# Nanobody mutations against Toxin PIN from Bacteroidales

Target sequence: MRYLIDTNILLFYASDDFDSLTSDVLQILDDYENRIYVSSESVKEAIHLFQNNRIKTKKWKSARDIFSFIENDWGITIDYIQKEHLYTFAGLETVSGHNDPADRLIIAQAITEKMPLISSDHKFELYREYHLDFIYNKR

Starting nanobody, numbered sequentially along the chain: EVQLVESGGGLVQPGRSLTLSCAASGSISSFSAMGWYRQAPGKQRELVAAIKLRSTYYADSVKGRFTISRDNAKNSIYLQMNSLRPEDTALYYCARFKNIYSPYAYWGQGTQVTVSS

Predicted starting complex, target first:
């Protein structure tokens, strides 16, 4: 089955922090038959965080190393933002209490592709009425 | 780049045991999928066993005889091969891969296992 992860879940990979994942999320990520995707928006955010010294990892020598780690070490496919994702994004109204453009675009991507989205952000629950299949990592 | 080096192959008699080791040149993430492929002469390479964090896979031909394990502190995976048969004779490769069906697996050099009387 295909699953989309958000930026915070990606950062748990970078820190090797499986203790921050709930048992059901860990089971999804640990199942080698599942295909795990990450938005190019989350990759952009992770690059920015690394460049501003907000990611603590000894493995990355430069921001560009993230691509090899995502695709080769962690077995995650980068799902690049396309026109159809932007079309869905343009139809999402700003929800009270959640207005982060990057998060809303990742949500639009998941809705467009009918792909369950795994996130630690409880506010993503607000998008179920827009047909988001949301898997909440309660940590 | 992390490099994979297999070891522990050899010539053994049927019914005996052998342990293969695969060492990585650097740290292996707990989320990395790793495993063992084998290729017998004149045959296609086949997936033998795989391990992610805790999930394991075994080919039907080796279930109950082979056990894959992982030691992240040593940056290594292992294949314990019990009750070896002549049909297990092959070049065994350690691999990293996205999923068990991906053509984008990364291999080491291989270690030869020969099972014969």
């Amino acid at each position: 089955m295909r699953y989309l992860i958000d930026t915070n879940i990606l950062l748990f990979y970078a820190s090797d922090d499986f203790d921050s994942l709930t048992s059901d999320v860990l089971q999804i990520l640990d199942d080698y038959e599942n295909r795990i995707y990450v938005s190019s928006e989350s990759v952009k955010e992770a690059i920015h965080l690394f460049q501003n010294n907000r990611i603590k990892t000894k493995k990355w020598k430069s921001a560009r190393d993230i691509f090899s780690f995502i695709e080769n070490d962690w077995g995650i496919t980068i799902d690049y933002i396309q026109k159809e994702h932007l079309y869905t994004f343009a139809g999402l109204e700003t929800v009270s209490g959640h207005n982060d453009p990057a998060d809303r675009l990742i949500i639009a991507q998941a809705i467009t592709e009918k792909m369950p989205l795994i996130s630690s952000d409880h506010k993503f629950e607000l998008y179920r009425e827009y047909h988001l299949d949301f898997i909440y990592n309660k940590r | 780049e992390v490099q994979l080096v297999e070891s522990g192959g050899g010539l053994v008699q049927p019914g005996r045991s052998l342990t293969l080791s695969c060492a990585a040149s650097g740290s292996i993430s707990s989320f990395s999928a790793m495993g063992w492929y084998r290729q017998a002469p004149g045959k296609q390479r086949e997936l033998v066993a795989a391990i992610k964090l805790r999930s394991t896979y075994y080919a039907d031909s080796v279930k109950g005889r082979f056990t894959i394990s992982r030691d992240n502190a040593k940056n290594s995976i292992y294949l314990q091969m019990n009750s070896l048969r002549p049909e297990d004779t092959a070049l065994y490769y350690c691999a990293r891969f996205k999923n068990i069906y991906s053509p984008y697996a990364y291999w080491g050099q291989g270690t030869q296992v020969t099972v014969s009387s």

Every structure and binding outcome below came from computational prediction, and none was measured.

## Round 1

The first mutation examined was S to N at position 55 of the binder, and it diminished predicted binding. In CDR2, S55 had rested against target D30, hydrogen bonding to both its side chain and its backbone. The variant could not be placed reliably on the target, so a poor fit of the larger amide was only a possible explanation. The starting design remained the current lead.

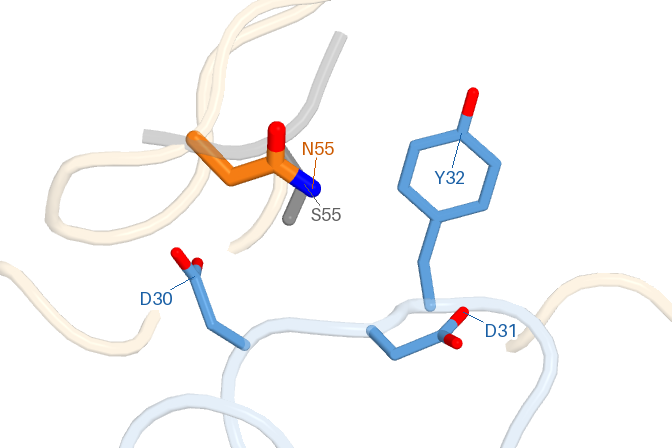
S to N at position 55, with the old side chain in gray, the new one in orange, and target D30, D31 and Y32 in blue. Here and below, any dashes link polar atoms that lie close in one sampled model; the text follows the consensus of the predictions, so the two can differ.

## Round 2

For L to D at position 53, predicted affinity was far lower than for the current lead. This CDR2 leucine had packed against target F18, L26 and D30, with its backbone hydrogen bonded to D30. No dependable pose emerged for the variant, which was dropped. Aspartate probably cost nonpolar contact while bringing a negative charge next to another.

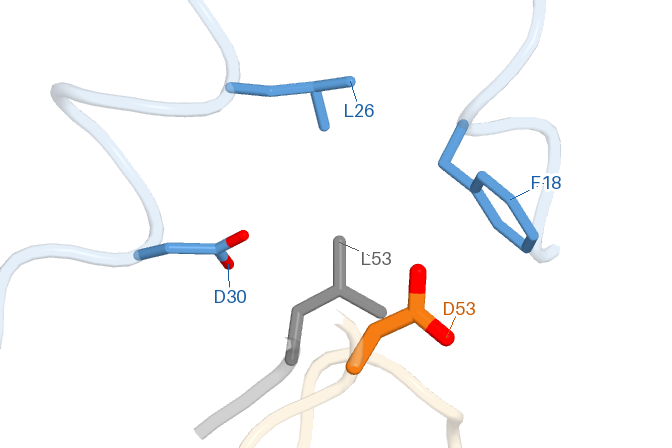
L to D at position 53, with target F18, L26 and D30.

## Round 3

Once T to I at position 56 was introduced, the modelled interaction stayed about as strong. The CDR2 threonine had only grazed target Y32, and isoleucine made no lasting contact, suggesting that this position contributed little. The current lead kept T56.

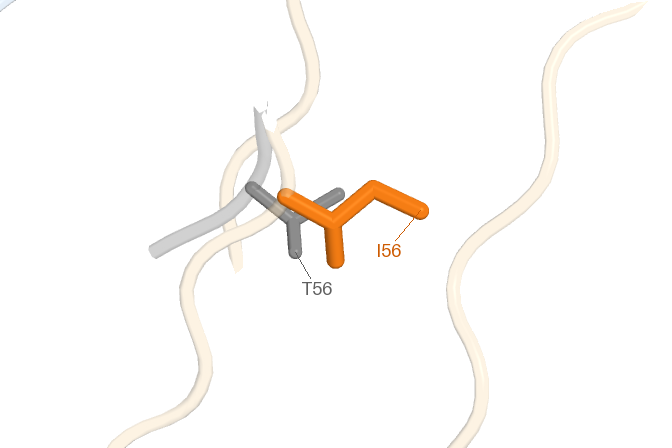
T to I at position 56, with no target residue near enough to draw.

## Round 4

Relative to the current lead, S to T at position 32 gave a roughly equivalent predicted binder. Both CDR1 residues hydrogen bonded to the backbone of target D73. Threonine, with its extra methyl group, also packed against D73, but to no evident benefit, and S32 stayed.

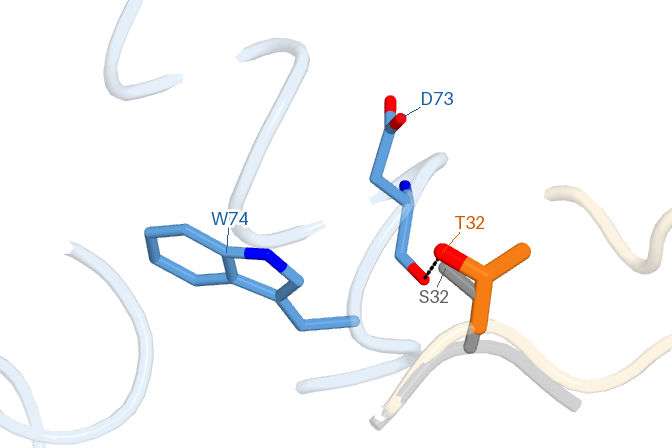
S to T at position 32, with target D73 and W74.

## Round 5

The variant with F to R at position 31 was predicted to bind far less strongly than the current lead. In CDR1, F31 had nestled against target Y13, F18 and L21. The arginine variant had no reliable pose, plausibly because a charged group was poorly suited to this largely hydrophobic patch. It was discarded.

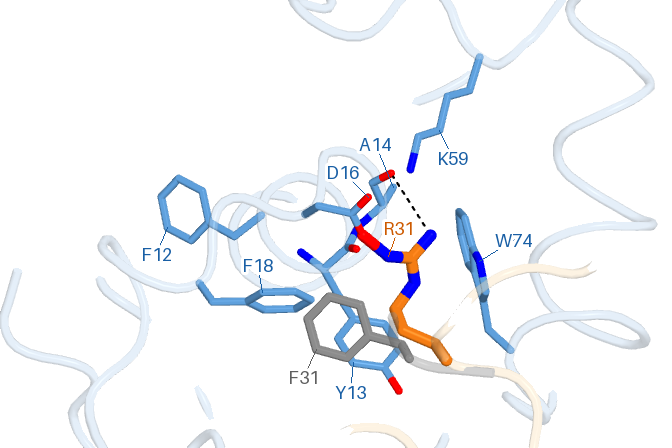
F to R at position 31, with target residues including Y13, D16, F18 and W74.

## Round 6

With K to R at position 98, recognition of the target was predicted to improve. The CDR3 lysine had lain against target E71 and G75. Arginine packed against E71 and N72 and added a hydrogen bond to N72, which may have reflected the reach of its guanidinium group. The R98 variant became the current lead.

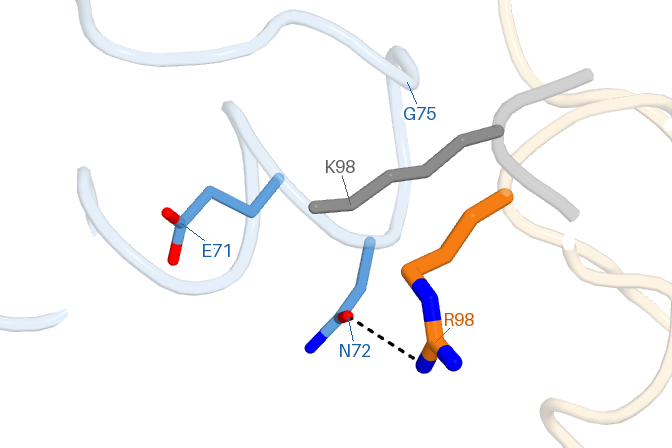
K to R at position 98, with target E71, N72 and G75.

## Round 7

Next examined was K to D at position 52, which greatly diminished predicted binding. In CDR2, K52 had hydrogen bonded to the backbone of target L29, packed against D30 and Y32, and bonded to Y32 through its own backbone. The variant yielded no trustworthy complex and was set aside. An aspartate side chain could not donate lysine's hydrogen bond and was probably repelled by target D30.

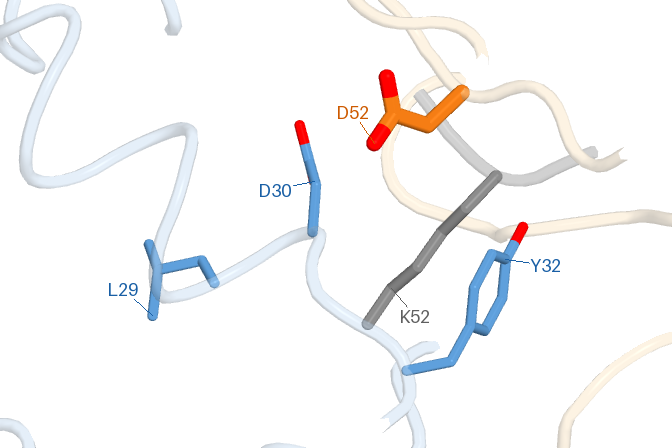
K to D at position 52, with target L29, D30 and Y32.

## Round 8

For A to L at position 33, computed affinity was higher than for the current lead. Alanine and leucine at this CDR1 site both made only glancing contact with target Y32 and D73, so the contacts did not explain the gain. L33 joined R98 in the current lead.

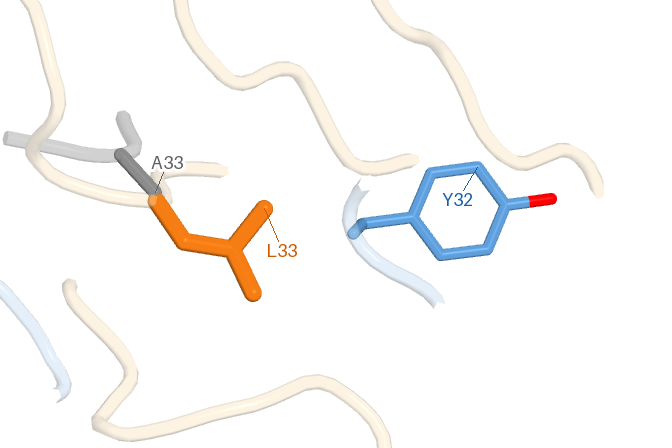
A to L at position 33, with target Y32.

## Round 9

After L to F at position 53 was introduced, the predicted interaction held at about the same strength. Phenylalanine preserved the packing and backbone hydrogen bond with target D30 and also reached L26. Elsewhere, binder S55 gained hydrogen bonds to target D30, while binder R98 lost its packing against target E71. The site seemed to accept either hydrophobic residue, and L53 was retained.

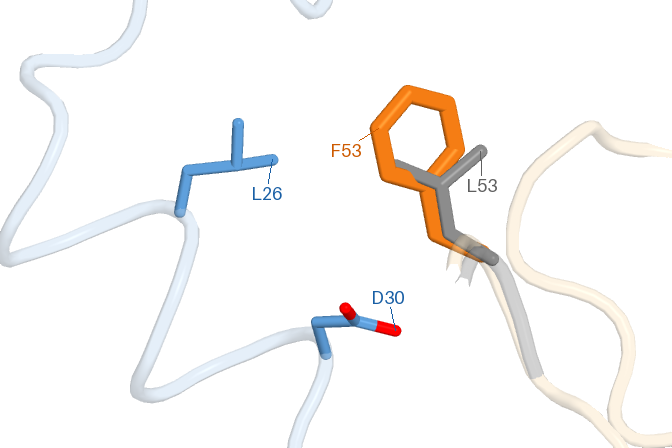
L to F at position 53, with target L26 and D30.

## Round 10

Compared with the current lead, R to K at position 98 produced an essentially equivalent predicted binder. Arginine had engaged target E71 through packing, a salt bridge and a hydrogen bond to its backbone, and had also hydrogen bonded to N72. Lysine merely brushed E71 and G75. The contacts did not explain the tie, and arginine's earlier advantage was not evident with L33 present. R98 stayed.

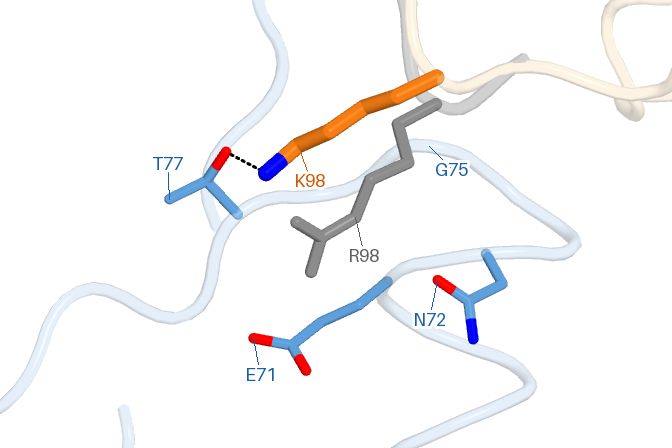
R to K at position 98, with target E71, N72, G75 and T77.

## Round 11

The variant carrying Y to W at position 101 was computed to bind about as strongly as the current lead. Either aromatic residue at this CDR3 site only skimmed target E33, so the larger ring apparently found little new surface. Binder R98 also lost its packing against target E71. The mutation was not kept.

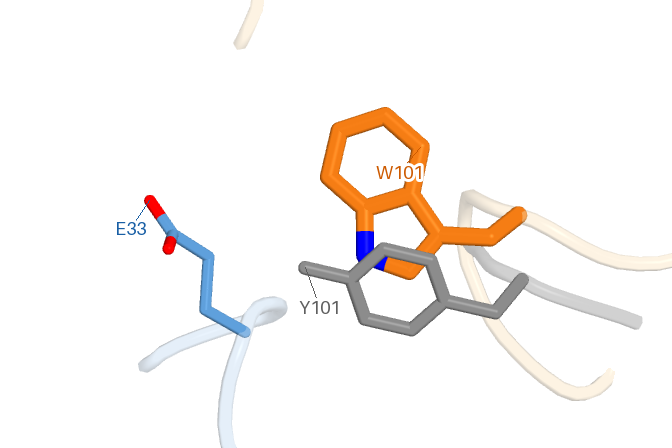
Y to W at position 101, with target E33.

## Round 12

With R to N at position 98, recognition was predicted to deteriorate. Arginine's salt bridge to target E71 and hydrogen bonds to E71 and N72 gave way to faint contacts with E71, N72 and G75. Lysine had made similarly faint contacts without a penalty, so length or positive charge may have mattered more than any particular bond. The current lead kept R98.

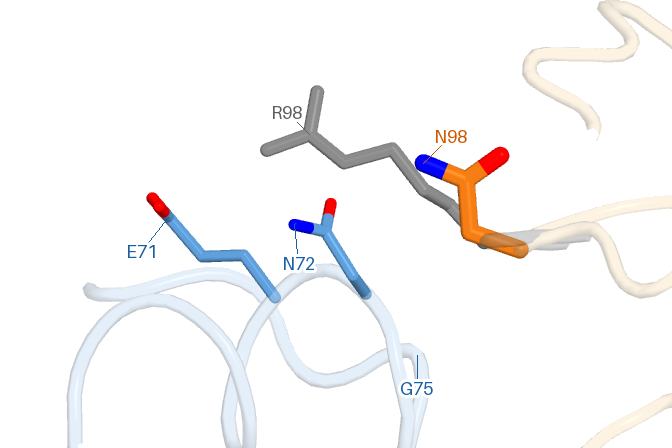
R to N at position 98, with target E71, N72 and G75.

## Round 13

K to D at position 52 was examined again, now alongside L33, and it sharply diminished predicted binding. Lysine had still been hydrogen bonded to the backbone of target L29 and packed against D30. The variant again lacked a credible pose, consistent with an acid being unwelcome beside target D30. K52 was retained.

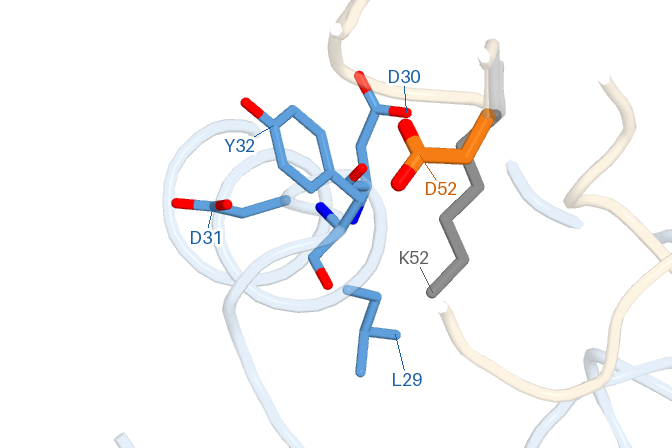
K to D at position 52, with the variant laid onto the earlier design's pose beside target L29, D30, D31 and Y32.

## Round 14

For R to L at position 96, predicted affinity fell far below that of the current lead. This CDR3 arginine had packed against target D73 and formed a salt bridge with it. The variant's placement was uncertain, but leucine could not supply that charge pairing, a likely reason for the drop. R96 stayed.

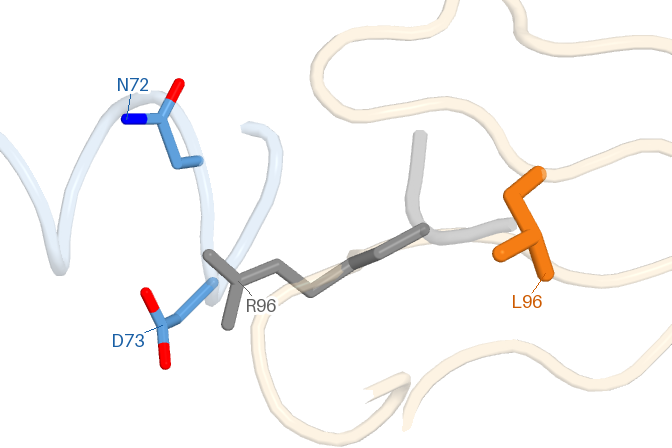
R to L at position 96, with target N72 and D73.

## Round 15

Once I to D at position 28 was introduced, the modelled interaction weakened. The CDR1 isoleucine had lightly touched target K59, whereas aspartate lightly touched target D16. Charge repulsion or a change in loop shape was possible, but such marginal contacts did not settle the cause. The mutation was dropped.

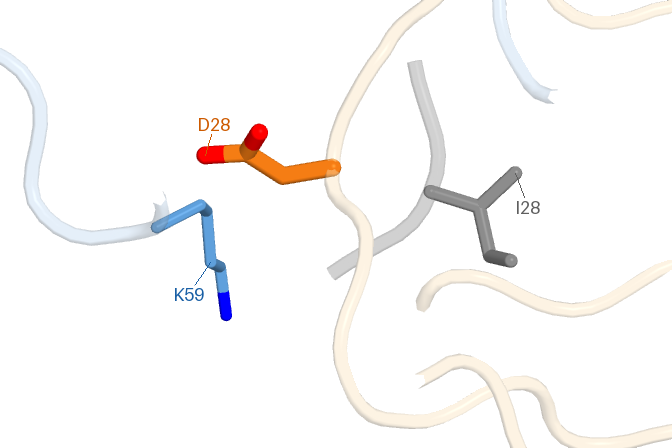
I to D at position 28, with target K59.

## Round 16

Relative to the current lead, I to G at position 100 made a much poorer predicted binder. In CDR3, I100 had leaned on target Y32, while glycine held no stable contact. Binder L33 and Y101 picked up packing against target Y32, but binder F31 and R98 lost theirs against target L26 and E71, respectively. Removing the side chain may have both cost hydrophobic contact and loosened the loop. I100 was kept.

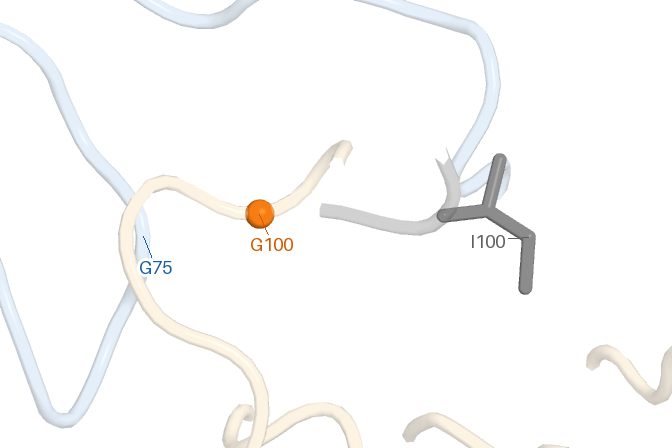
I to G at position 100, with the old binder laid onto the new pose beside target G75.

## Round 17

The variant with S to E at position 27 was predicted to bind about as well as the current lead. Both CDR1 residues made only marginal contact with target K59, and glutamate formed no salt bridge despite the complementary charge. Binder S55 gained hydrogen bonds to target D30 without an overall benefit. S27 remained.

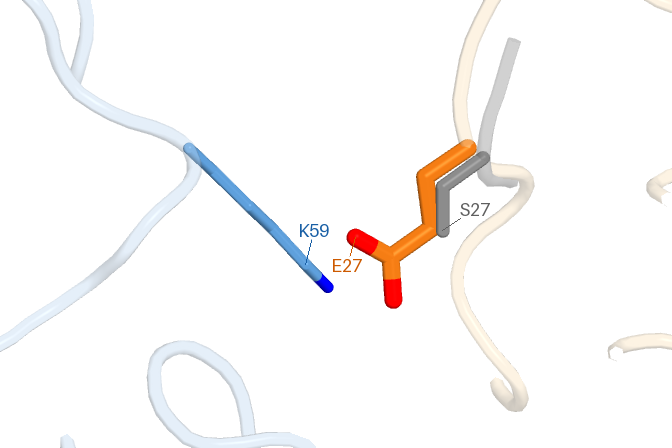
S to E at position 27, with target K59.

## Round 18

With F to I at position 31, recognition was predicted to improve. Isoleucine kept phenylalanine's packing against target Y13, F18 and L29, though not L26. Binder S29 gained a hydrogen bond to target D16, and binder S32 and K52 gained packing against target D73 and Y32, respectively, while binder S30 lost its packing against target F18. A smaller residue that was still hydrophobic may have let the loops seat better. I31 entered the current lead.

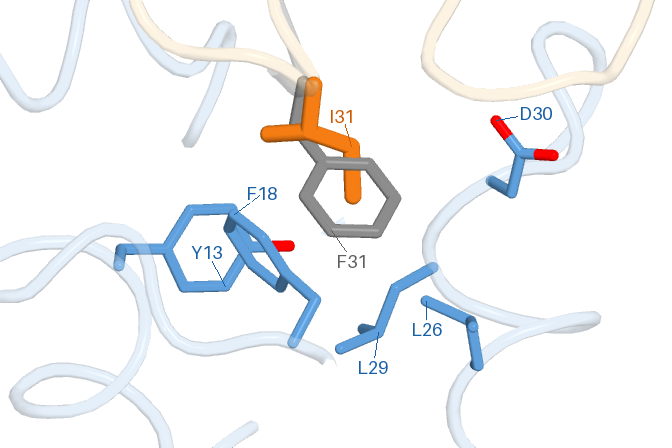
F to I at position 31, with target Y13, F18, L26, L29 and D30.

## Final design

The best design combined F to I at position 31, A to L at position 33 and K to R at position 98. It was predicted to bind far better than the starting nanobody, and its interface was modelled with confidence.

Final sequence: EVQLVESGGGLVQPGRSLTLSCAASGSISSISLMGWYRQAPGKQRELVAAIKLRSTYYADSVKGRFTISRDNAKNSIYLQMNSLRPEDTALYYCARFRNIYSPYAYWGQGTQVTVSS

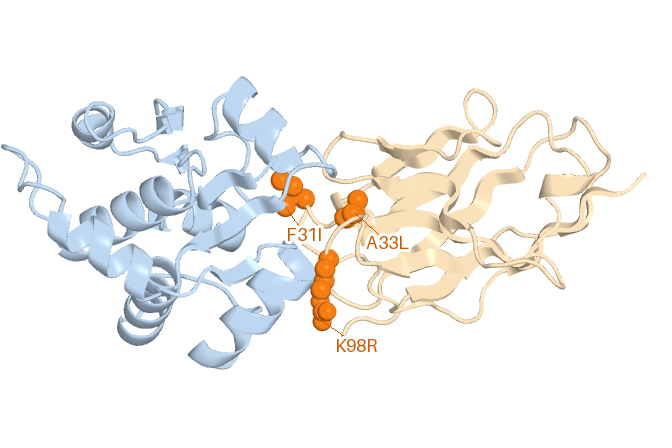
The final complex, with the target in pale blue, the binder in pale orange, and side chains that differ from the start as orange spheres.

## What the predictions favored

The predictions favored hydrophobic side chains on the target's nonpolar surfaces. At binder position 31, facing target Y13, F18 and L29, isoleucine did better than phenylalanine. Position 53, near target L26, accepted leucine or phenylalanine, and position 100 did far better with isoleucine against target Y32 than with glycine.

Near the target's acids, they favored long, positively charged side chains: binder K52 beside target D30, binder R96 paired with target D73, and arginine at binder position 98 near target E71 and N72, where lysine did about as well once L33 was present. Serine suited position 55, within the CDR2 hydrogen bond network around target D30. Leucine was preferred to alanine at position 33 for no clear structural reason, and the mutations tried at 27, 32, 56 and 101 made little difference.

The changes to avoid for predicted binding were, above all, aspartate at 52 or 53, arginine at 31, leucine at 96 and glycine at 100. Asparagine at 55 or 98 and aspartate at 28 carried smaller but clear penalties.